Q: The target is a cupin domain-containing protein from Bacillaceae.

Target sequence: MTIKKAEESQTFNDARFTKNILFKEEGTTAFILNFLPGQTLPPHPHPGAHVYLFVMEGSGICTIDNEKHDISAKDVIHCEDKQILSVENNGHAPLSIYVVLAKKS

Starting nanobody: QVQLQESGGGLVQAGGSLRLSCAASGSIPSDNPMGWYRQAPGKQREFVAISFEDKTLYAGSVKGRFTISRDNAKNTVYLQMNSLEPEDTAVYYCNVMKDDVFYWGQGTQVTVSA

Folding the sequences together gives this model.
Amino acid sequence: MTIKKAEESQTFNDARFTKNILFKEEGTTAFILNFLPGQTLPPHPHPGAHVYLFVMEGSGICTIDNEKHDISAKDVIHCEDKQILSVENNGHAPLSIYVVLAKKS
Amino acid sequence: QVQLQESGGGLVQAGGSLRLSCAASGSIPSDNPMGWYRQAPGKQREFVAISFEDKTLYAGSVKGRFTISRDNAKNTVYLQMNSLEPEDTAVYYCNVMKDDVFYWGQGTQVTVSA
């Protein structure tokens, strides 16, 4: 059993979003993405993995295959491996998202 | 340690065509996503197209006019741009994702005159 305080991985960089890995196991990776206002995660797929996102704090836009969705704290999102995912912090406050990549069997 | 070099930009009249190329250095697995983005003056960088395995996705504004393709043997991605319009004027950037890291090129200028 390993317990980590998520807030210790809510670190930010003025130049680009940050990705802080919490757990990396065979077939599964869990991390936190952190975005200052105006920062983005470019559109991209996650080949061979389901993507699960939980918005910890803040708000933004999540785009899946060109469909934009407003997201905010407590939203839970699932993205299939071949869908093209992007995230944007279009607000004025920090955005943090907990993410799990789960390889498909 | 991926370096990207775009080429093929230039000045073209509306209705014309250009083909952009982006060569990646280093070893890139054939299934790594590669794509094109653009940034017009005073605007944020926007998505244009991405190629990943046998899937492609285009921004709505370019669908039907632009075609992304790639030559995995040369680690190169192309963007064929047809029916160009003045609003397509931008710096075009190549992108590749490898090992969860985004690598960007330096950009190539495309200018479409009326």

A: All structures and binding outcomes here are computed predictions, and none has been measured.

Q: Numbering sequentially along each chain, the binder's Pro29 lies in CDR1 and has no lasting contact with the target. Is the Pro29→Thr variant a gain or a loss for binding, in your view?

A: Seemingly neither; the prediction is a wash. Threonine finds no steady partner either, probably because the position lies outside the interface. The starting design remains the template, the best so far, on which each variant is built.

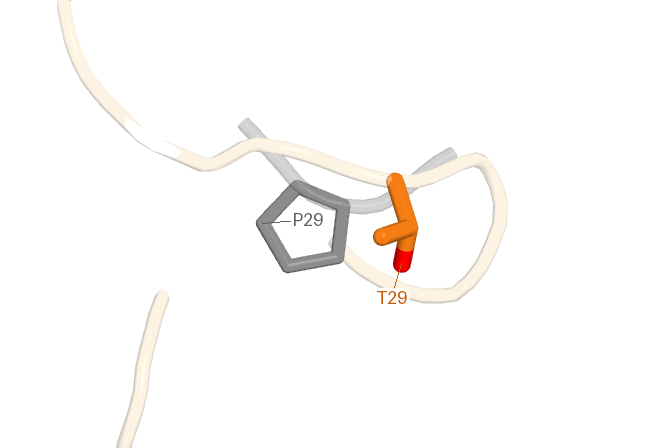
Pro29→Thr, with the old side chain gray and the new one orange; target residues, blue in other close-ups, are too distant to appear. The close-ups each come from a single predicted structure, whose polar contacts are dashed; some don't hold up in repeat predictions, and the text doesn't count them.

Q: Phe102 in CDR3 rests against the target's Leu41, Pro42 and His44. Is Phe102→Ala an upgrade over the template?

A: No, it's a predicted downgrade. The variant cannot be placed reliably on the target. A lone methyl group probably cannot cover the surface that the aromatic ring does.

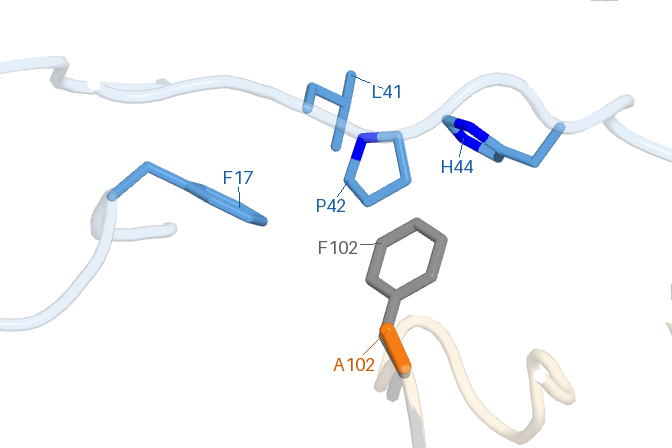
Phe102→Ala laid onto the template's pose, with target Phe17, Leu41, Pro42 and His44.

Q: Ala59 in CDR2 just grazes the target's Asn66. Is binding gained or reduced with Ala59→Gly?

A: Neither; predicted binding is about unchanged. Glycine gives up that glancing contact, which suggests it contributes little. The template keeps alanine.

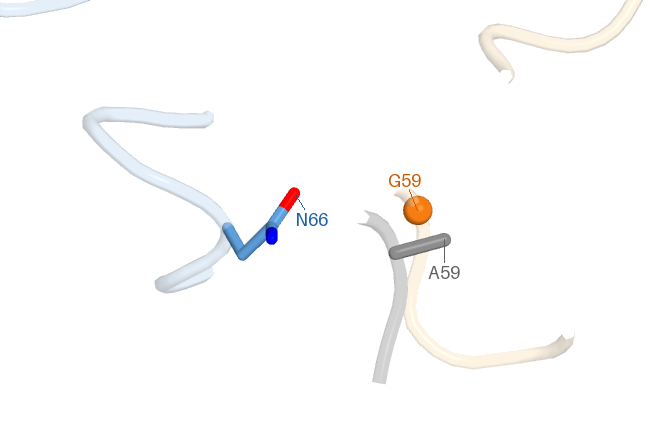
Ala59→Gly beside target Asn66.

Q: Lys55 in CDR2 forms a salt bridge with the target's Asp65 and a hydrogen bond to the backbone of its Lys82. Is the Lys55→Arg variant worse at binding than the template?

A: No, it is modelled as equivalent. Arginine makes both of the same interactions, so either long, positively charged side chain seems to serve. Lysine stays.

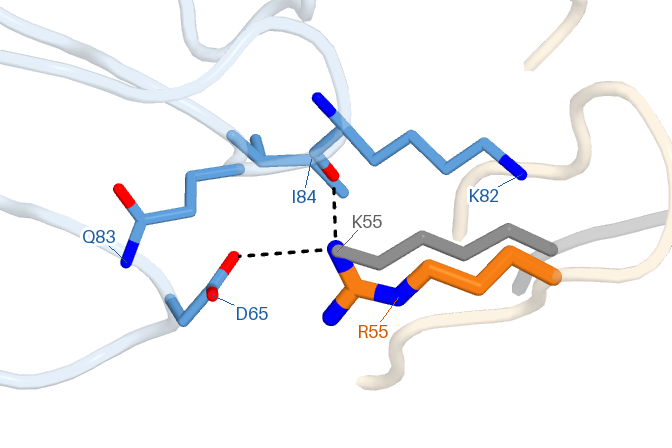
Lys55→Arg with target Asp65, Lys82, Gln83 and Ile84.

Q: Asp100 in CDR3 has a salt bridge with the target's Lys19. If the Asp100→Asn variant were made, would it lose grip?

A: No, its grip is expected to tighten, and it becomes the template. The neutral asparagine lacks the salt bridge and only brushes the target's His46 and Pro47. Elsewhere, binder Glu53 now leans on target Lys82, and binder Lys55 on target Asp65. Binder Tyr37 loses its packing and hydrogen bond with target Pro43, and binder Tyr58 its backbone hydrogen bond to target Asn66. The benefit may come from this resettling of the interface, since asparagine itself touches so little.

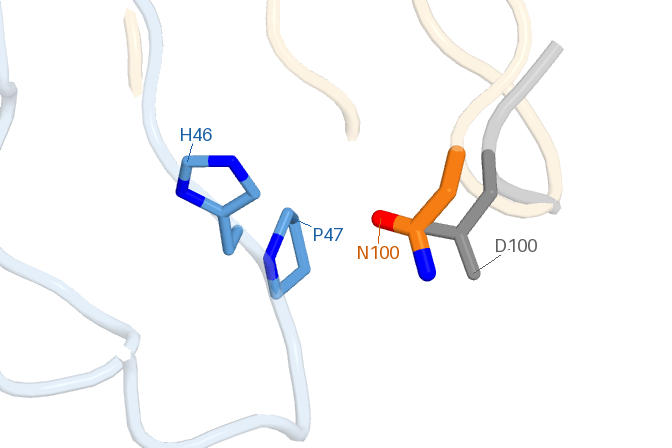
Asp100→Asn near target His46 and Pro47, with the old binder laid onto the new pose.

Q: Met97 in CDR3 lies against the target's His44 and Pro47. Would Met97→Arg disrupt binding?

A: Yes, predicted binding is severely disrupted. No dependable bound arrangement emerges. This loop of histidine and proline rings probably suits a flexible, nonpolar side chain better than a charged group that is costly to pull out of water.

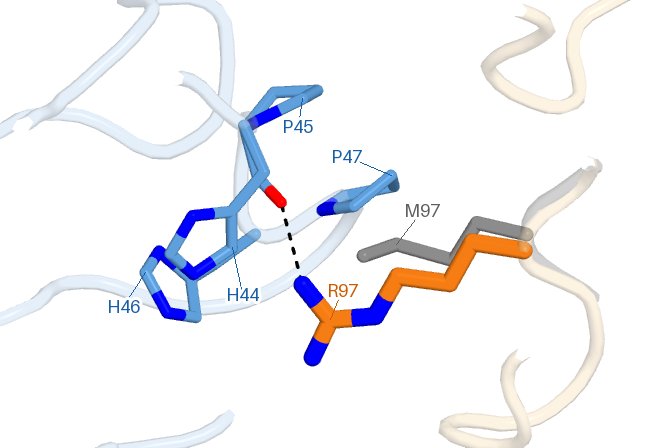
Met97→Arg with target His44, Pro45, His46 and Pro47.

Q: Pro33 in CDR1 meets the target's Pro45 and Pro47. Would you call the Pro33→Tyr variant a gain or a loss for binding?

A: Seemingly a loss, going by the prediction. Tyrosine keeps Pro45 but not Pro47. Binder Tyr37 regains its hydrogen bond to the backbone of target Pro43, and binder Ile50 and Met97 pick up target Pro43 and Pro45 respectively, yet these additions do not compensate. Compact proline may simply fit the two target rings better.

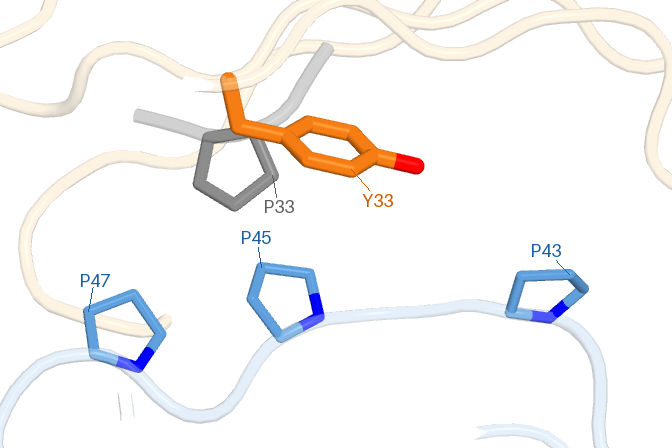
Pro33→Tyr with target Pro43, Pro45 and Pro47.

Q: Leu57 in CDR2 sits against the target's Asp65, Asn66 and Ile84. Is Leu57→Ile an upgrade for binding?

A: Yes, it's a computed upgrade, and the replacement joins the template. Isoleucine holds all three contacts and also reaches target Pro43. The two side chains are the same size, so the likely advantage is shape, with a branch nearer the backbone fitting this patch more closely.

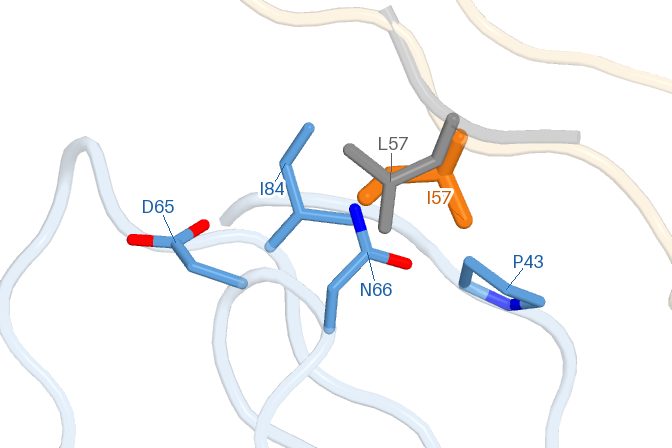
Leu57→Ile among target Pro43, Asp65, Asn66 and Ile84.

Q: Glu53 in CDR2 lies along the target's Lys82 and forms a salt bridge with it. Is binding gained or reduced with Glu53→Gly?

A: Reduced, in the prediction. Glycine makes no stable contact, and binder Ile50 also slips off target Ile84. Having no side chain to lay against Lys82 is a plausible cause, and glycine may loosen the loop as well.

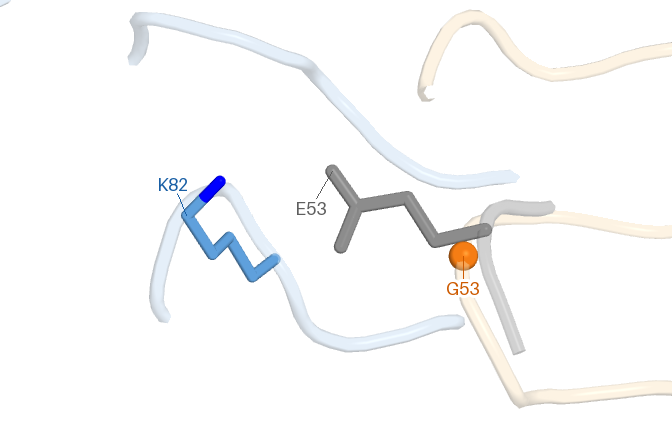
Glu53→Gly beside target Lys82.

Q: Phe52 in CDR2 touches the target's Pro45, Pro47, Lys82 and Ile84. Is the Phe52→Arg variant worse at binding than the template?

A: Yes, it is predicted to be worse. Arginine stays against Lys82 and Ile84, hydrogen-bonds to the Lys82 backbone and forms a salt bridge with target Asp65, but leaves both prolines.

The pose also shifts. Binder Asp31 and Asn32 gain polar links to target Lys82, and binder Pro33 meets target Ile84, while binder Glu53 loses Lys82 and binder Phe47 loses target Pro42. The new polar bonds apparently cannot make up for an aromatic ring seated on the prolines.

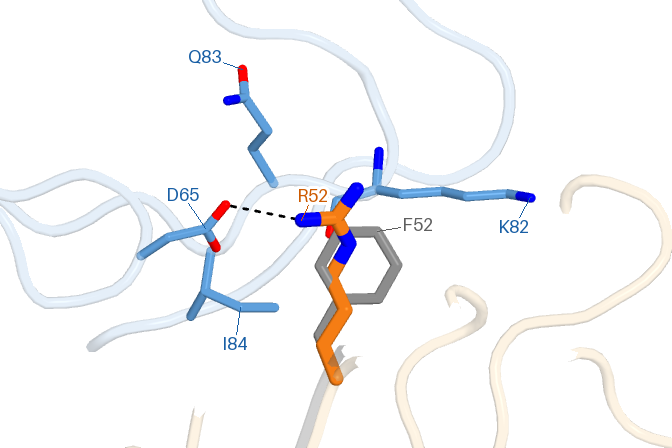
Phe52→Arg with target Asp65, Lys82, Gln83 and Ile84, the old binder laid onto the new pose.

Q: In the present template, which carries Ile57, CDR3's Met97 rests on the target's Pro45 and Pro47. If Met97→Arg were made here, would the binder lose grip?

A: Yes, its modelled grip would loosen. This time there is a pose, in which arginine hydrogen-bonds to the backbone of Pro45 and binder Ile50 gains contact with target His44. Methionine's packing on the two prolines is gone, again suggesting that this spot prefers a nonpolar partner.

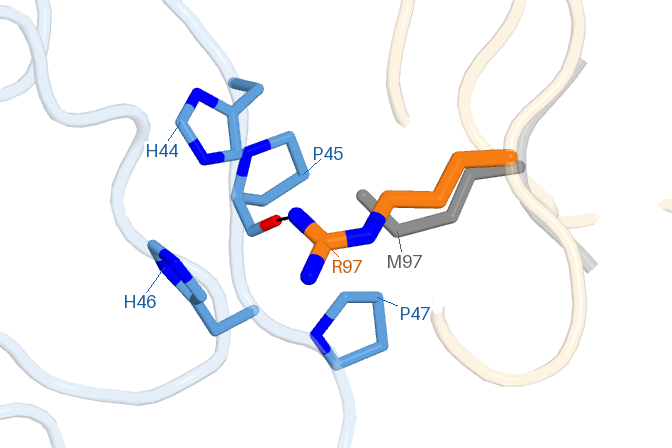
Met97→Arg beside target His44, Pro45, His46 and Pro47.

Q: Back in CDR2, Phe52 spans the target's Pro45, Pro47, Lys82 and Ile84. Would Phe52→Ser disrupt binding?

A: Yes, computed binding is badly disrupted, and the variant has no trustworthy pose. Small, polar serine presumably leaves that patch uncovered. Taken with the arginine variant, this points to a need for a broad hydrophobic side chain.

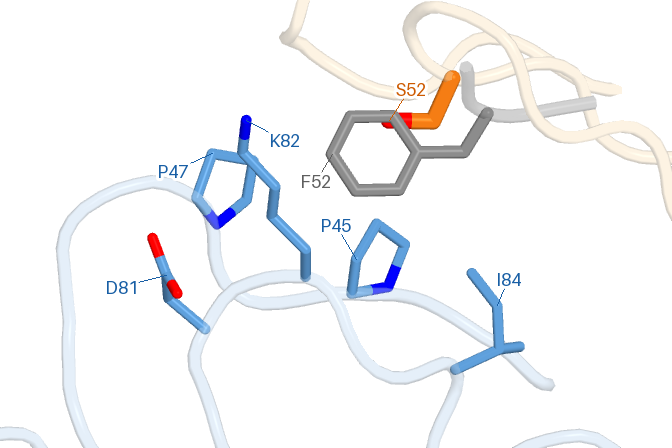
Phe52→Ser with target Pro45, Pro47, Asp81, Lys82 and Ile84.

Q: Ile50 in CDR2 presses against the target's Ile84. In your view, is the Ile50→Val variant a gain or a loss?

A: Seemingly a loss in predicted binding. Valine still touches Ile84, so the contacts alone do not explain it. With one carbon fewer, it may fill the space less snugly.

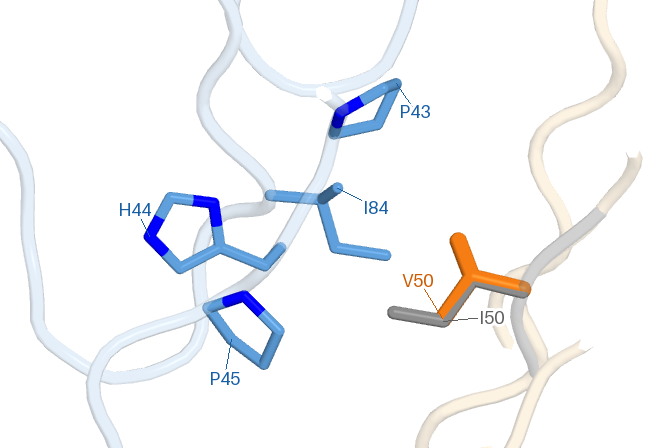
Ile50→Val with target Pro43, His44, Pro45 and Ile84.

Q: Ile57 in CDR2 contacts the target's Pro43, Asp65, Asn66 and Ile84. Is Ile57→Arg an upgrade over the template?

A: No, it's modelled as a sideways move, so isoleucine stays. On the target, arginine keeps Pro43, Asn66 and Ile84, trades Asp65 for Thr63 and hydrogen-bonds to Ser86. Meanwhile, binder Phe52 loses touch with Ile84. Arginine's long carbon stem may stand in for isoleucine, with the other gains and losses roughly cancelling.

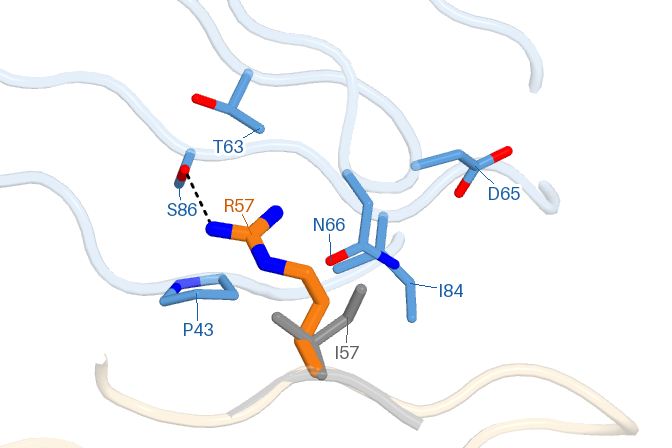
Ile57→Arg among target Pro43, Thr63, Asp65, Asn66, Ile84 and Ser86.

Q: CDR2's Glu53 still has both its packing and its salt bridge with the target's Lys82. Is binding gained or reduced with Glu53→Leu?

A: Gained, according to the prediction, and this variant becomes the template. Leucine cannot form the salt bridge but still lies against Lys82. Lysine has a hydrocarbon stretch below its charged tip, which suits a nonpolar neighbour. Since glycine fares worse here and leucine better, packing seems to matter more than charge pairing.

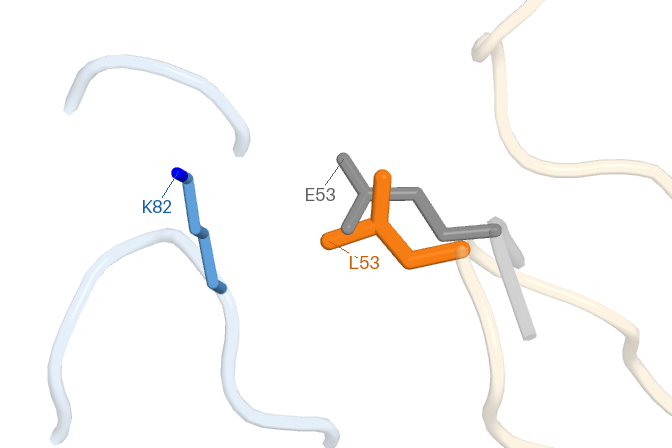
Glu53→Leu beside target Lys82.

Q: In this template, CDR2's Ile50 remains against the target's Ile84. Is the Ile50→Glu variant worse at binding?

A: Yes, it is predicted to be far worse, with no reliable placement on the target. Glutamate would probably bury an unpaired charge against a hydrophobic surface. With valine also falling short, the position appears sensitive to both size and polarity.

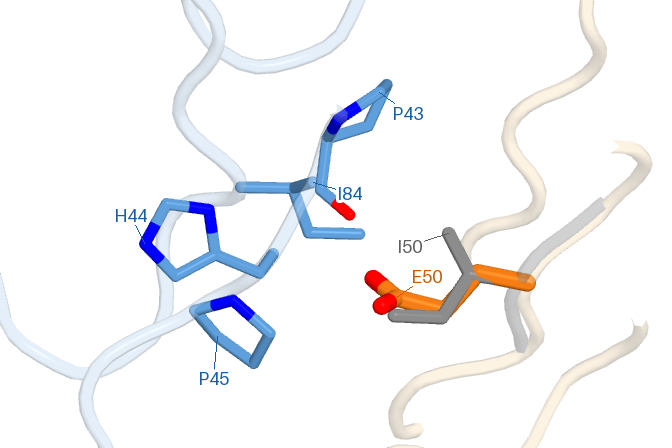
Ile50→Glu laid onto the template's pose, with target Pro43, His44, Pro45 and Ile84.

Q: Pro29 in CDR1 still has no regular partner on the target. If Pro29→Thr were made on the current template, would it lose grip?

A: No, its expected grip stays about the same. Threonine again makes no lasting contact, consistent with a position away from the binding surface. Proline is kept.

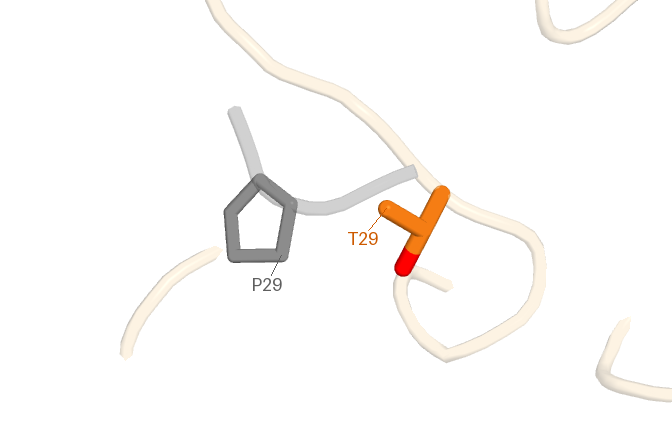
Pro29→Thr, with the old binder laid onto the new pose and no target residue near enough to draw.

Q: Phe102 in CDR3 now rests only on the target's His44. Would Phe102→Gln disrupt binding?

A: Yes, binding is disrupted in the prediction. Glutamine only skims His44. Binder Ile50 moves from target Ile84 to Pro45, and binder Ile57 loses target Asn66. As with alanine, the likely cost is the missing ring, which may also help keep the rest of the interface seated.

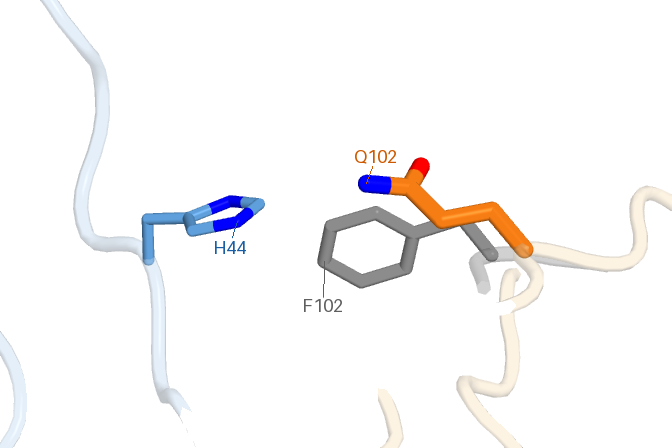
Phe102→Gln beside target His44.

Q: Which design comes out best overall?

A: The one carrying Glu53→Leu, Leu57→Ile and Asp100→Asn. It is predicted to bind far better than the starting nanobody, though confidence in its modelled interface is only moderate.

Its sequence: QVQLQESGGGLVQAGGSLRLSCAASGSIPSDNPMGWYRQAPGKQREFVAISFLDKTIYAGSVKGRFTISRDNAKNTVYLQMNSLEPEDTAVYYCNVMKDNVFYWGQGTQVTVSA

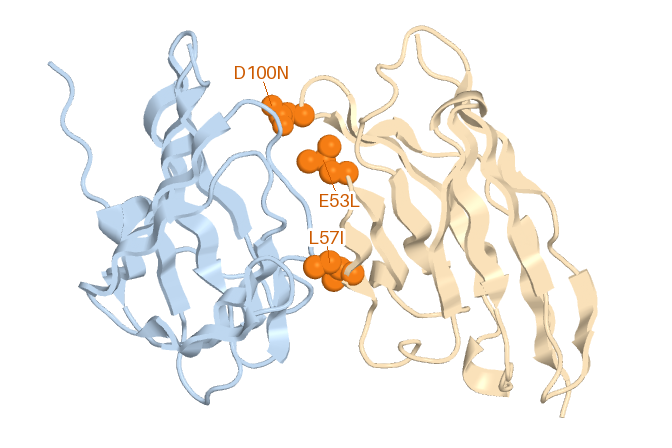
The whole final complex, with the target pale blue, the binder pale orange and the side chains that differ from the start as orange spheres.

Q: What does this target want from a binder?

A: The predictions favor close, nonpolar packing on the target's loops, especially Pro42 through Pro47, Lys82 and Ile84. The binder's CDR2 carries much of it, with an aromatic ring at 52, isoleucine at 50 and leucine at 53. At 57, isoleucine and arginine do about equally well, and both reach target Pro43. Binder Pro33 and Met97 cover target Pro45 and Pro47, while aromatic Phe102 meets target His44. The framework's Tyr37 and Phe47 also touch target Pro42, although no replacement tests them.

Among the binder's polar positions, the predictions favor neutral asparagine over aspartate at 100, and accept either lysine or arginine at 55, opposite target Asp65. They disfavor smaller side chains at 50, 52 and 102, glycine at 53, bulky tyrosine at 33, and the charged replacements tried at 50, 52 and 97. In these models, a new hydrogen bond or salt bridge does not repay lost packing on the target's prolines.